Student: The target is small ribosomal subunit protein bS18 from a Candidatus Levybacteria bacterium.

Target sequence: MKKKQFKRPARKISVPKECYFCKEEKEPWYSDVASLQKFVTDRGKIVGRLRNGLCARHQRRLTFAIKHARIIALMPYTQRD

Starting antibody Fv: VH: QVQLQQSDAELVKPGASVKISCKASGYNFMQYYMHWAKQKPEQGLEWIGYIRIYDLDTKYNEKFKGKATLTADKSSSTAYMQLNSLTSEDSAVYFCKRGTYDHWGQGTTLTVSS VL: DIQMTQSPASLSVSVGETVTITCRASENLNDKVAWYQQKQGKSPQLLVYAASTLADGVPSRFSGSGSGTQYSLKINSLQSEDFGSYYCQHRYDGILTFGGGTRLEIK

Computed backbone of the complex, before any changes:
């Protein structure tokens, strides 16, 4: 998801200056789908740190929580077109 | 329903230690931080510190380093604050508080008497 | 260290009046400001968070505003149940800072 190469216009997405989970003082959790949904694309891909502003610790924990949620069918796997 | 149930009021002598508990229910205890605050009569609220329950990491107000120790027991969903070397200046109501903005415990009154 | 000054320290007002309580800071708070009401003998109750977002169940006569280093809580048309103490709170890097409080009393 990083480089979209070619001269594509940059998306006007403000990258948060503070990690969402640090700010909210809560941990990513597989059962908290509402929080996890903020960090997946409309195709279900996990958004990377450069675009979501999460700290490294919370990015790792987010990834683990989303994969856990997928395994128990609380969140869909990535969809392909 | 989120609840934070604190231990009963304490009457203690100067120089003693006390351990105040905050039992959480109605939510995932490991998902949130727990803050502690002090309020003396006719005075404002003063932040003591937090404990991040997931990994037990702590951060303290410098004023309370050496005075307060924050711990938690994940299996009983209970956070603790120990106060050492008590003096009359420690007489106050102490609150636990979940996360940045919401849910407070009912408060625990500590009286340190001569 | 962020310094927060809450004013006024106390107010004596009548039911039906409009009150504004102000919290000033030594640094930009980036709208990370909350307001609490505390009745005597009770724990604080959240009124406003994120500077201007009203908490669930809070009457619309309460409102928060401000940006940067100055934030305000406004109470329109005071009711008898609104008397008590009010505190602003700021959060930075997990650290909480409370204003000195405002005691709102019946005139």
């Amino acid at each position: 998801m990083k480089k979209k190469q070619f001269k594509r216009p940059a998306r006007k997405i403000s990258v948060p200056k503070e990690c969402y989970f640090c700010k909210e003082e809560k941990e990513p959790w597989y059962s908290d789908v509402a929080s996890l949904q903020k960090f997946v694309t409309d195709r279900g891909k996990i958004v990377g740190r450069l675009r979501n502003g999460l700290c490294a610790r919370h990015q790792r924990r987010l990834t683990f929580a989303i994969k856990h949620a997928r395994i128990i069918a609380l969140m869909p796997y990535t969809q392909r077109d | 329903q989120v609840q934070l149930q604190q231990s009963d009021a304490e009457l203690v002598k100067p120089g003693a230690s006390v351990k105040i508990s905050c039992k959480a229910s109605g939510y995932n205890f490991m998902q949130y931080y727990m803050h502690w605050a002090k309020q003396k009569p006719e005075q404002g609220l003063e932040w003591i510190g937090y404990i991040r329950i997931y990994d037990l990491d702590t951060k303290y107000n410098e004023k309370f380093k050496g005075k307060a120790t924050l711990t938690a027991d994940k299996s009983s969903s209970t956070a603790y604050m120990q106060l050492n070397s008590l003096t009359s200046e420690d007489s106050a109501v102490y609150f636990c508080k979940r996360g940045t903005y919401d849910h407070w415990g009912q408060g625990t009154t500590l009286t340190v008497s001569s | 260290d962020i310094q927060m000054t809450q004013s006024p320290a106390s107010l004596s007002v009548s039911v039906g009046e409009t009150v504004t309580i102000t919290c000033r800071a030594s640094e930009n708070l980036n709208d990370k400001v909350a307001w609490y009401q505390q009745k005597q003998g009770k724990s604080p109750q959240l009124l406003v968070y994120a500077a201007s977002t009203l908490a669930d169940g809070v009457p619309s006569r309460f409102s928060g505003s401000g940006s940067g280093t100055q934030y305000s809580l406004k109470i329109n048309s005071l009711q008898s149940e609104d008397f008590g103490s009010y505190y602003c709170q700021h959060r930075y890097d997990g650290i909480l800072t409370f204003g000195g409080g405002t005691r709102l009393e019946i005139k």

Structures and binding effects alike are predictions from modelled interfaces, not measurements.

Numbering each chain sequentially, tell me if heavy-chain N28I/M30Q with light-chain R91K compromises predicted binding.

Tutor: No, it is intact, and the parent stays. Both heavy-chain positions still rest against target W29. Light-chain K91 trades a salt bridge with target E18 for one with E25 and hydrogen-bonds to the backbone of C22 and K23, apparently an even exchange.

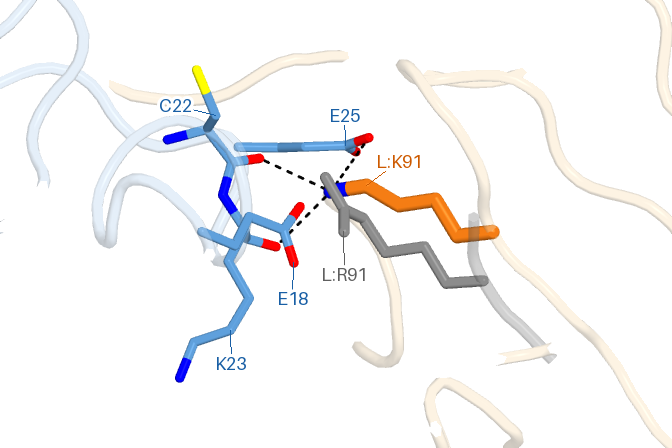
Light-chain R91K near target E18, K23 and E25, with the old side chain gray, the new orange and the target blue. In every panel, a dashed line is a polar contact in that particular model; the text counts only contacts that most of the models share.

Student: Is complex formation favoured or disfavoured by heavy-chain N28P/T100I with light-chain R91A?

Tutor: Neither, in the model, so the parent stands. Heavy-chain P28 still meets target W29, while I100 swaps hydrogen bonds to target K23 and E25 for packing against E25. Light-chain A91 loses the E18 bridge, which seems dispensable here.

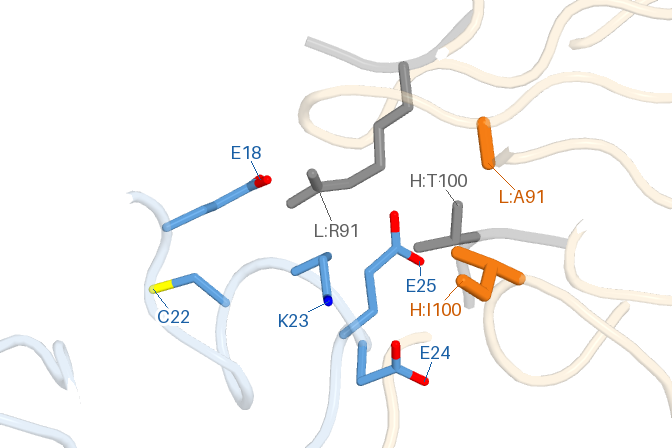
Heavy-chain T100I and light-chain R91A near target E18, K23 and E25.

Student: Your verdict on heavy-chain N28T/D55E with light-chain R91K: help, hindrance or neither?

Tutor: Neither is predicted, and the parent remains. Heavy-chain T28 keeps the contact with target W29, and E55, still acidic, keeps the bridge to target R57. Light-chain K91 again switches from target E18 to E25.

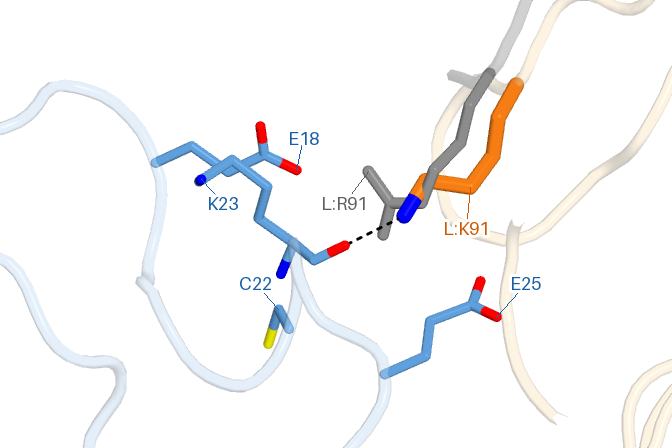
Light-chain R91K near target E18, K23 and E25.

Student: Does heavy-chain Y33A/Y54W/D55F tend to improve or spoil binding?

Tutor: It spoils predicted binding badly and is dropped. The parent's Y33 lies against target E25, Y54 against E27, W29 and R61, and D55 pairs with R57. The mutant cannot be placed reliably, so its contacts are unknown; disturbing these supports together may be too much.

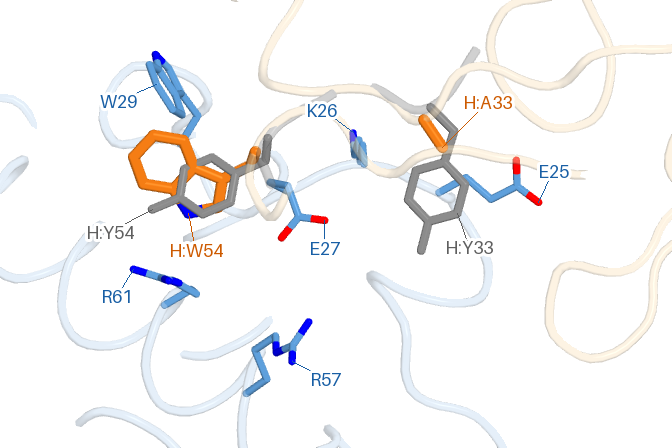
Heavy-chain Y54W/Y33A near target E25, E27, W29 and R61.

Student: Does heavy-chain M30A/Y33W with light-chain G94S compromise binding?

Tutor: It strengthens predicted binding and becomes the parent. Heavy-chain W33 keeps tyrosine's packing and backbone hydrogen bond with target E25, and adds a bond to E27, plausibly through its ring NH. Light-chain S94 hydrogen-bonds to E25, which glycine only grazed. Heavy-chain A30 still reaches target W29. The credit cannot be separated.

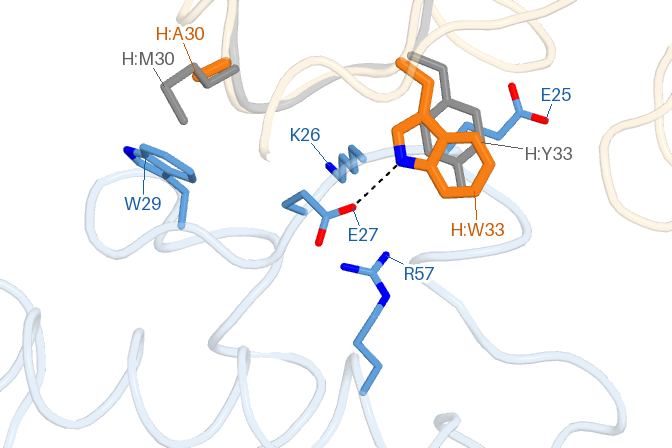
Heavy-chain Y33W/M30A near target E25, E27 and W29.

Student: Is the complex favoured or disfavoured by heavy-chain T100G with light-chain R91K?

Tutor: Favoured, by prediction, and both are carried forward. Heavy-chain G100 gives up threonine's side-chain contacts with target K23 and E25 but retains its backbone bond to E25. Light-chain K91 bridges to E25 instead of E18. Earlier mutants with that lysine made no headway, so it may need the room glycine leaves, or the new surroundings.

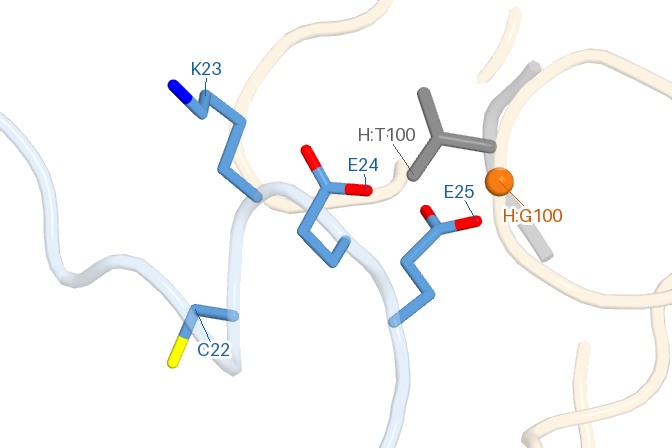
Heavy-chain T100G near target K23 and E25.

Student: Is heavy-chain Q31I with light-chain S94T a help or a hindrance?

Tutor: A predicted hindrance, so it is discarded. Heavy-chain I31 keeps the backbone pairing with target E27 but lacks glutamine's side-chain hydrogen bonds to E27 and D32. Light-chain T94 loses serine's bond to target E25 despite having a hydroxyl; perhaps its extra methyl fits poorly.

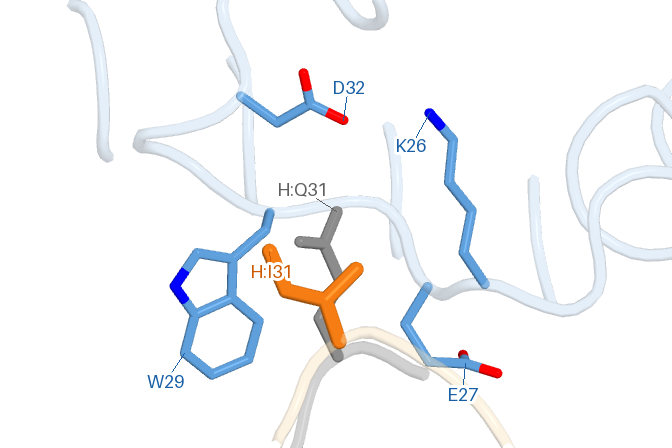
Heavy-chain Q31I near target E27, W29 and D32.

Student: Would heavy-chain N28I/L56G with light-chain T53N improve or spoil binding?

Tutor: It seems to do neither in the model, and the parent stays. Heavy-chain I28 meets target W29 as asparagine did, and the other positions make no lasting contact before or after.

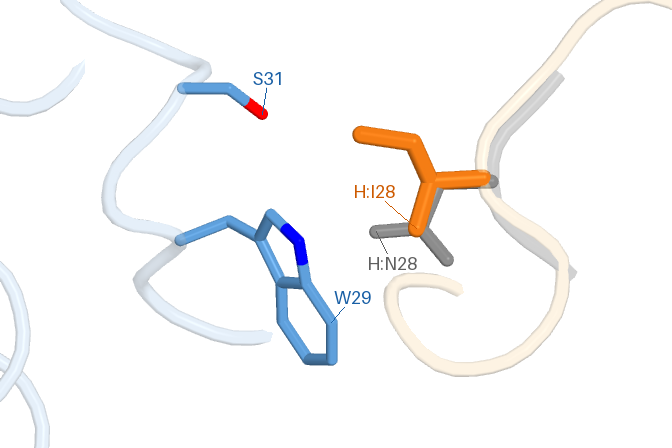
Heavy-chain N28I near target W29 and S31.

Student: Tell me if heavy-chain Y32Q/G100Y compromises binding.

Tutor: Yes, predicted binding falls sharply, and we keep the parent. Q32 only brushes target K26, where tyrosine's ring lay against it. Y100 keeps the backbone bond to target E25 and adds packing. Lost ring contact or crowding could contribute, but the contacts don't fully explain so large a drop.

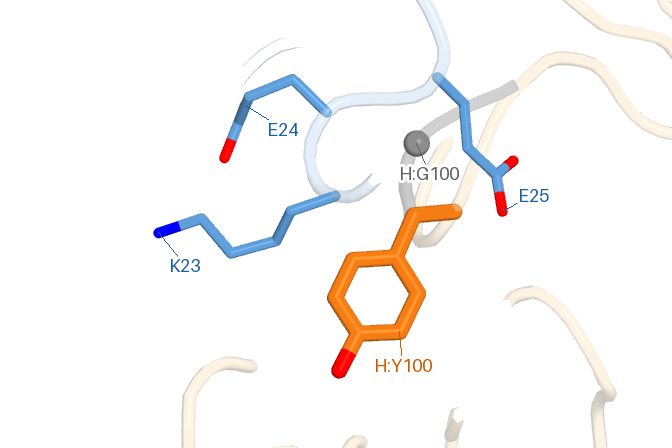
Heavy-chain G100Y near target K23, E24 and E25.

Student: Is complex formation favoured by heavy-chain A30Y/G99Y/G100S?

Tutor: The model disfavours it, so the parent stands. Y30 still meets target W29, and Y99 presses on E25 where glycine hardly reached. But S100 loses the backbone bond to target E25, possibly because the added bulk shifts the loop.

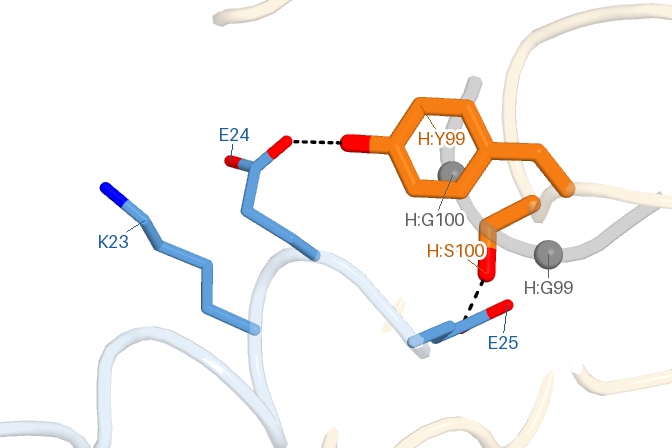
Heavy-chain G99Y/G100S near target K23, E24 and E25.

Student: What is your verdict on heavy-chain R52N/G99A with light-chain N30H?

Tutor: A predicted help, and this mutant becomes the parent. Heavy-chain R52 sat beside target R57, positive against positive. N52 instead hydrogen-bonds to target E27, and heavy-chain D55 and D57 now bridge to R57, which suggests relieved repulsion. Heavy-chain A99 adds packing on target E25, though Q31 loses some contact with E27. Light-chain position 30 stays out of contact. No replacement is tested alone.

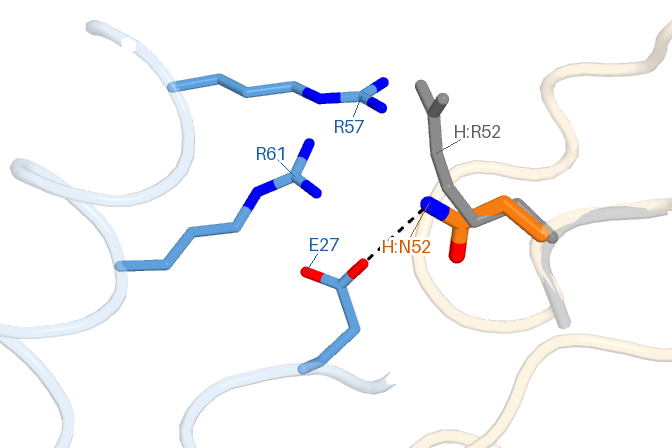
Heavy-chain R52N near target E27, R57 and R61.

Student: Does heavy-chain D55N with light-chain K91N improve or spoil binding?

Tutor: It is expected to spoil it, and is dropped. Heavy-chain D55 bridged target R57 and R61, whereas N55 only skims R57. Light-chain N91 reduces the salt bridge with target E25 to a hydrogen bond. Losing these charge pairs is the likely cost.

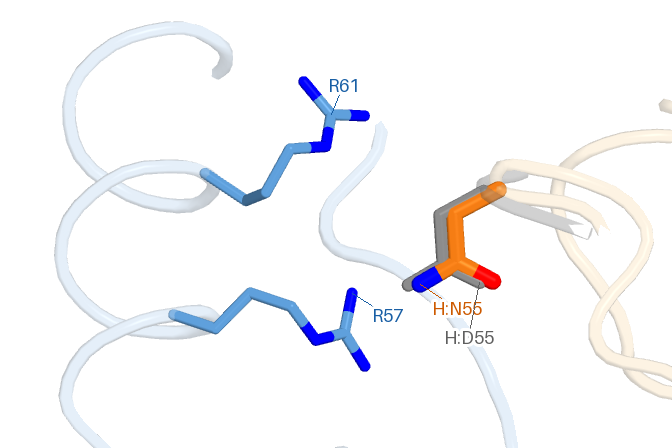
Heavy-chain D55N near target R57 and R61.

Student: Does heavy-chain D57H with light-chain K32L/S94E compromise binding?

Tutor: Yes, in the prediction, so the parent remains. Heavy-chain H57 loses the bridge to target R57, and light-chain L32 the bridge to target E18. Light-chain E94 replaces a hydrogen-bond donor to target E25 with an acid, which probably repels it.

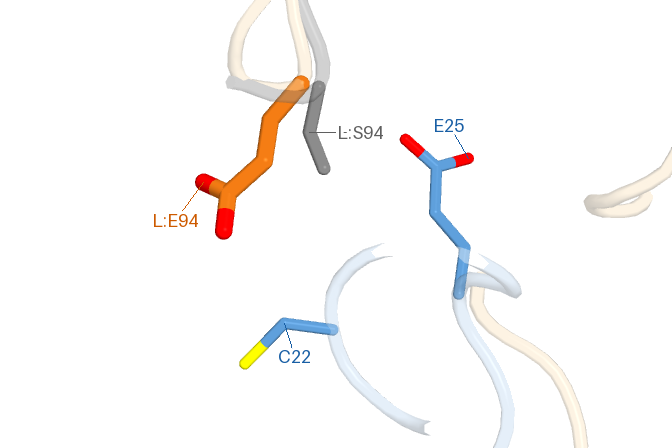
Light-chain S94E near target C22 and E25.

Student: Is the complex favoured or disfavoured by heavy-chain Q31R/Y54W/A99N?

Tutor: Disfavoured in the model, and not kept. R31 turns a hydrogen bond with target D32 into a salt bridge but sits near positive target K26. W54 covers the same residues as tyrosine, N99 adds a bond to target E24's backbone, and the binder's A30 leaves target W29. Repulsion may contribute, but the contacts give no clear explanation.

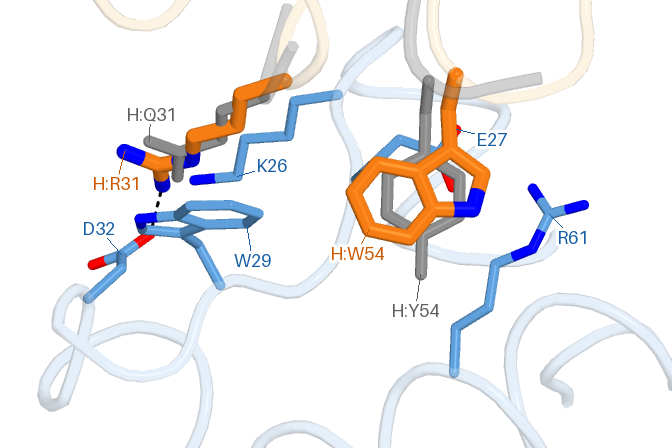
Heavy-chain Q31R/Y54W near target K26, W29, D32 and R61.

Student: Is heavy-chain H35V with light-chain S94I a help, a hindrance or neither?

Tutor: A large predicted hindrance, so the parent stays. Heavy-chain H35 and light-chain S94 both hydrogen-bond to target E25, and neither valine nor isoleucine can. The carboxylate is probably left short of partners in greasier surroundings.

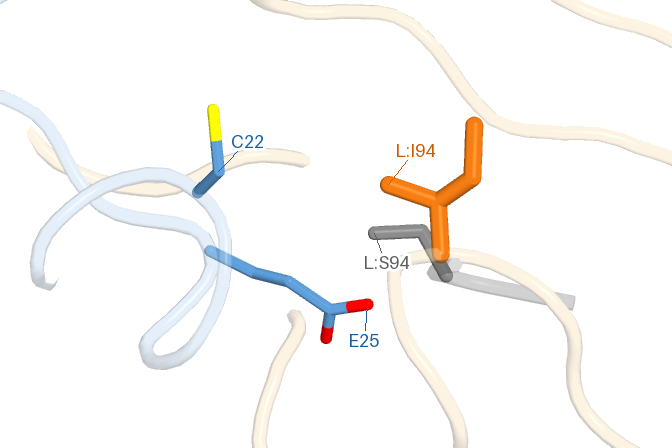
Light-chain S94I near target C22 and E25.

Student: Which design is best overall?

Tutor: The one carrying heavy-chain M30A/Y33W/R52N/G99A/T100G and light-chain N30H/R91K/G94S. Its modelled interface is confident, and its predicted binding is far better than the start's.

Final sequence: VH: QVQLQQSDAELVKPGASVKISCKASGYNFAQYWMHWAKQKPEQGLEWIGYINIYDLDTKYNEKFKGKATLTADKSSSTAYMQLNSLTSEDSAVYFCKRAGYDHWGQGTTLTVSS VL: DIQMTQSPASLSVSVGETVTITCRASENLHDKVAWYQQKQGKSPQLLVYAASTLADGVPSRFSGSGSGTQYSLKINSLQSEDFGSYYCQHKYDSILTFGGGTRLEIK

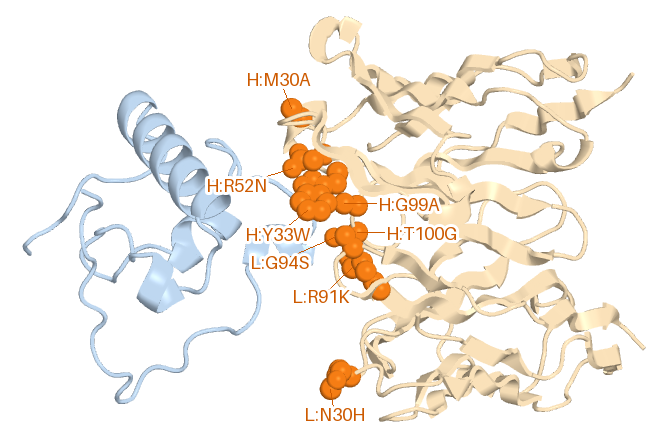
The final complex, with the target pale blue, the binder pale orange and side chains that differ from the start as orange spheres.

Student: So what does this target want from a binder?

Tutor: The predictions favour surrounding target E25 with polar partners: heavy-chain H35, light-chain S94 and positive light-chain K91. Heavy-chain W33 packs against it, with small residues at heavy-chain 99 and 100 alongside.

Along target K26 to D32, they favour aromatic heavy-chain Y32 and Y54 for packing, and neutral, polar Q31 and N52 for hydrogen bonds. Target R57 and R61 suit acids at heavy-chain 55 and 57, and target E18 suits light-chain K32. Heavy-chain 28 and 30 appear tolerant beside target W29.

They argue against positive charge near target R57 or K26, acidic or greasy replacements for E25's hydrogen-bond partners, and large rings at heavy-chain 99 and 100. Since every mutant combines replacements, each single-position preference remains an inference.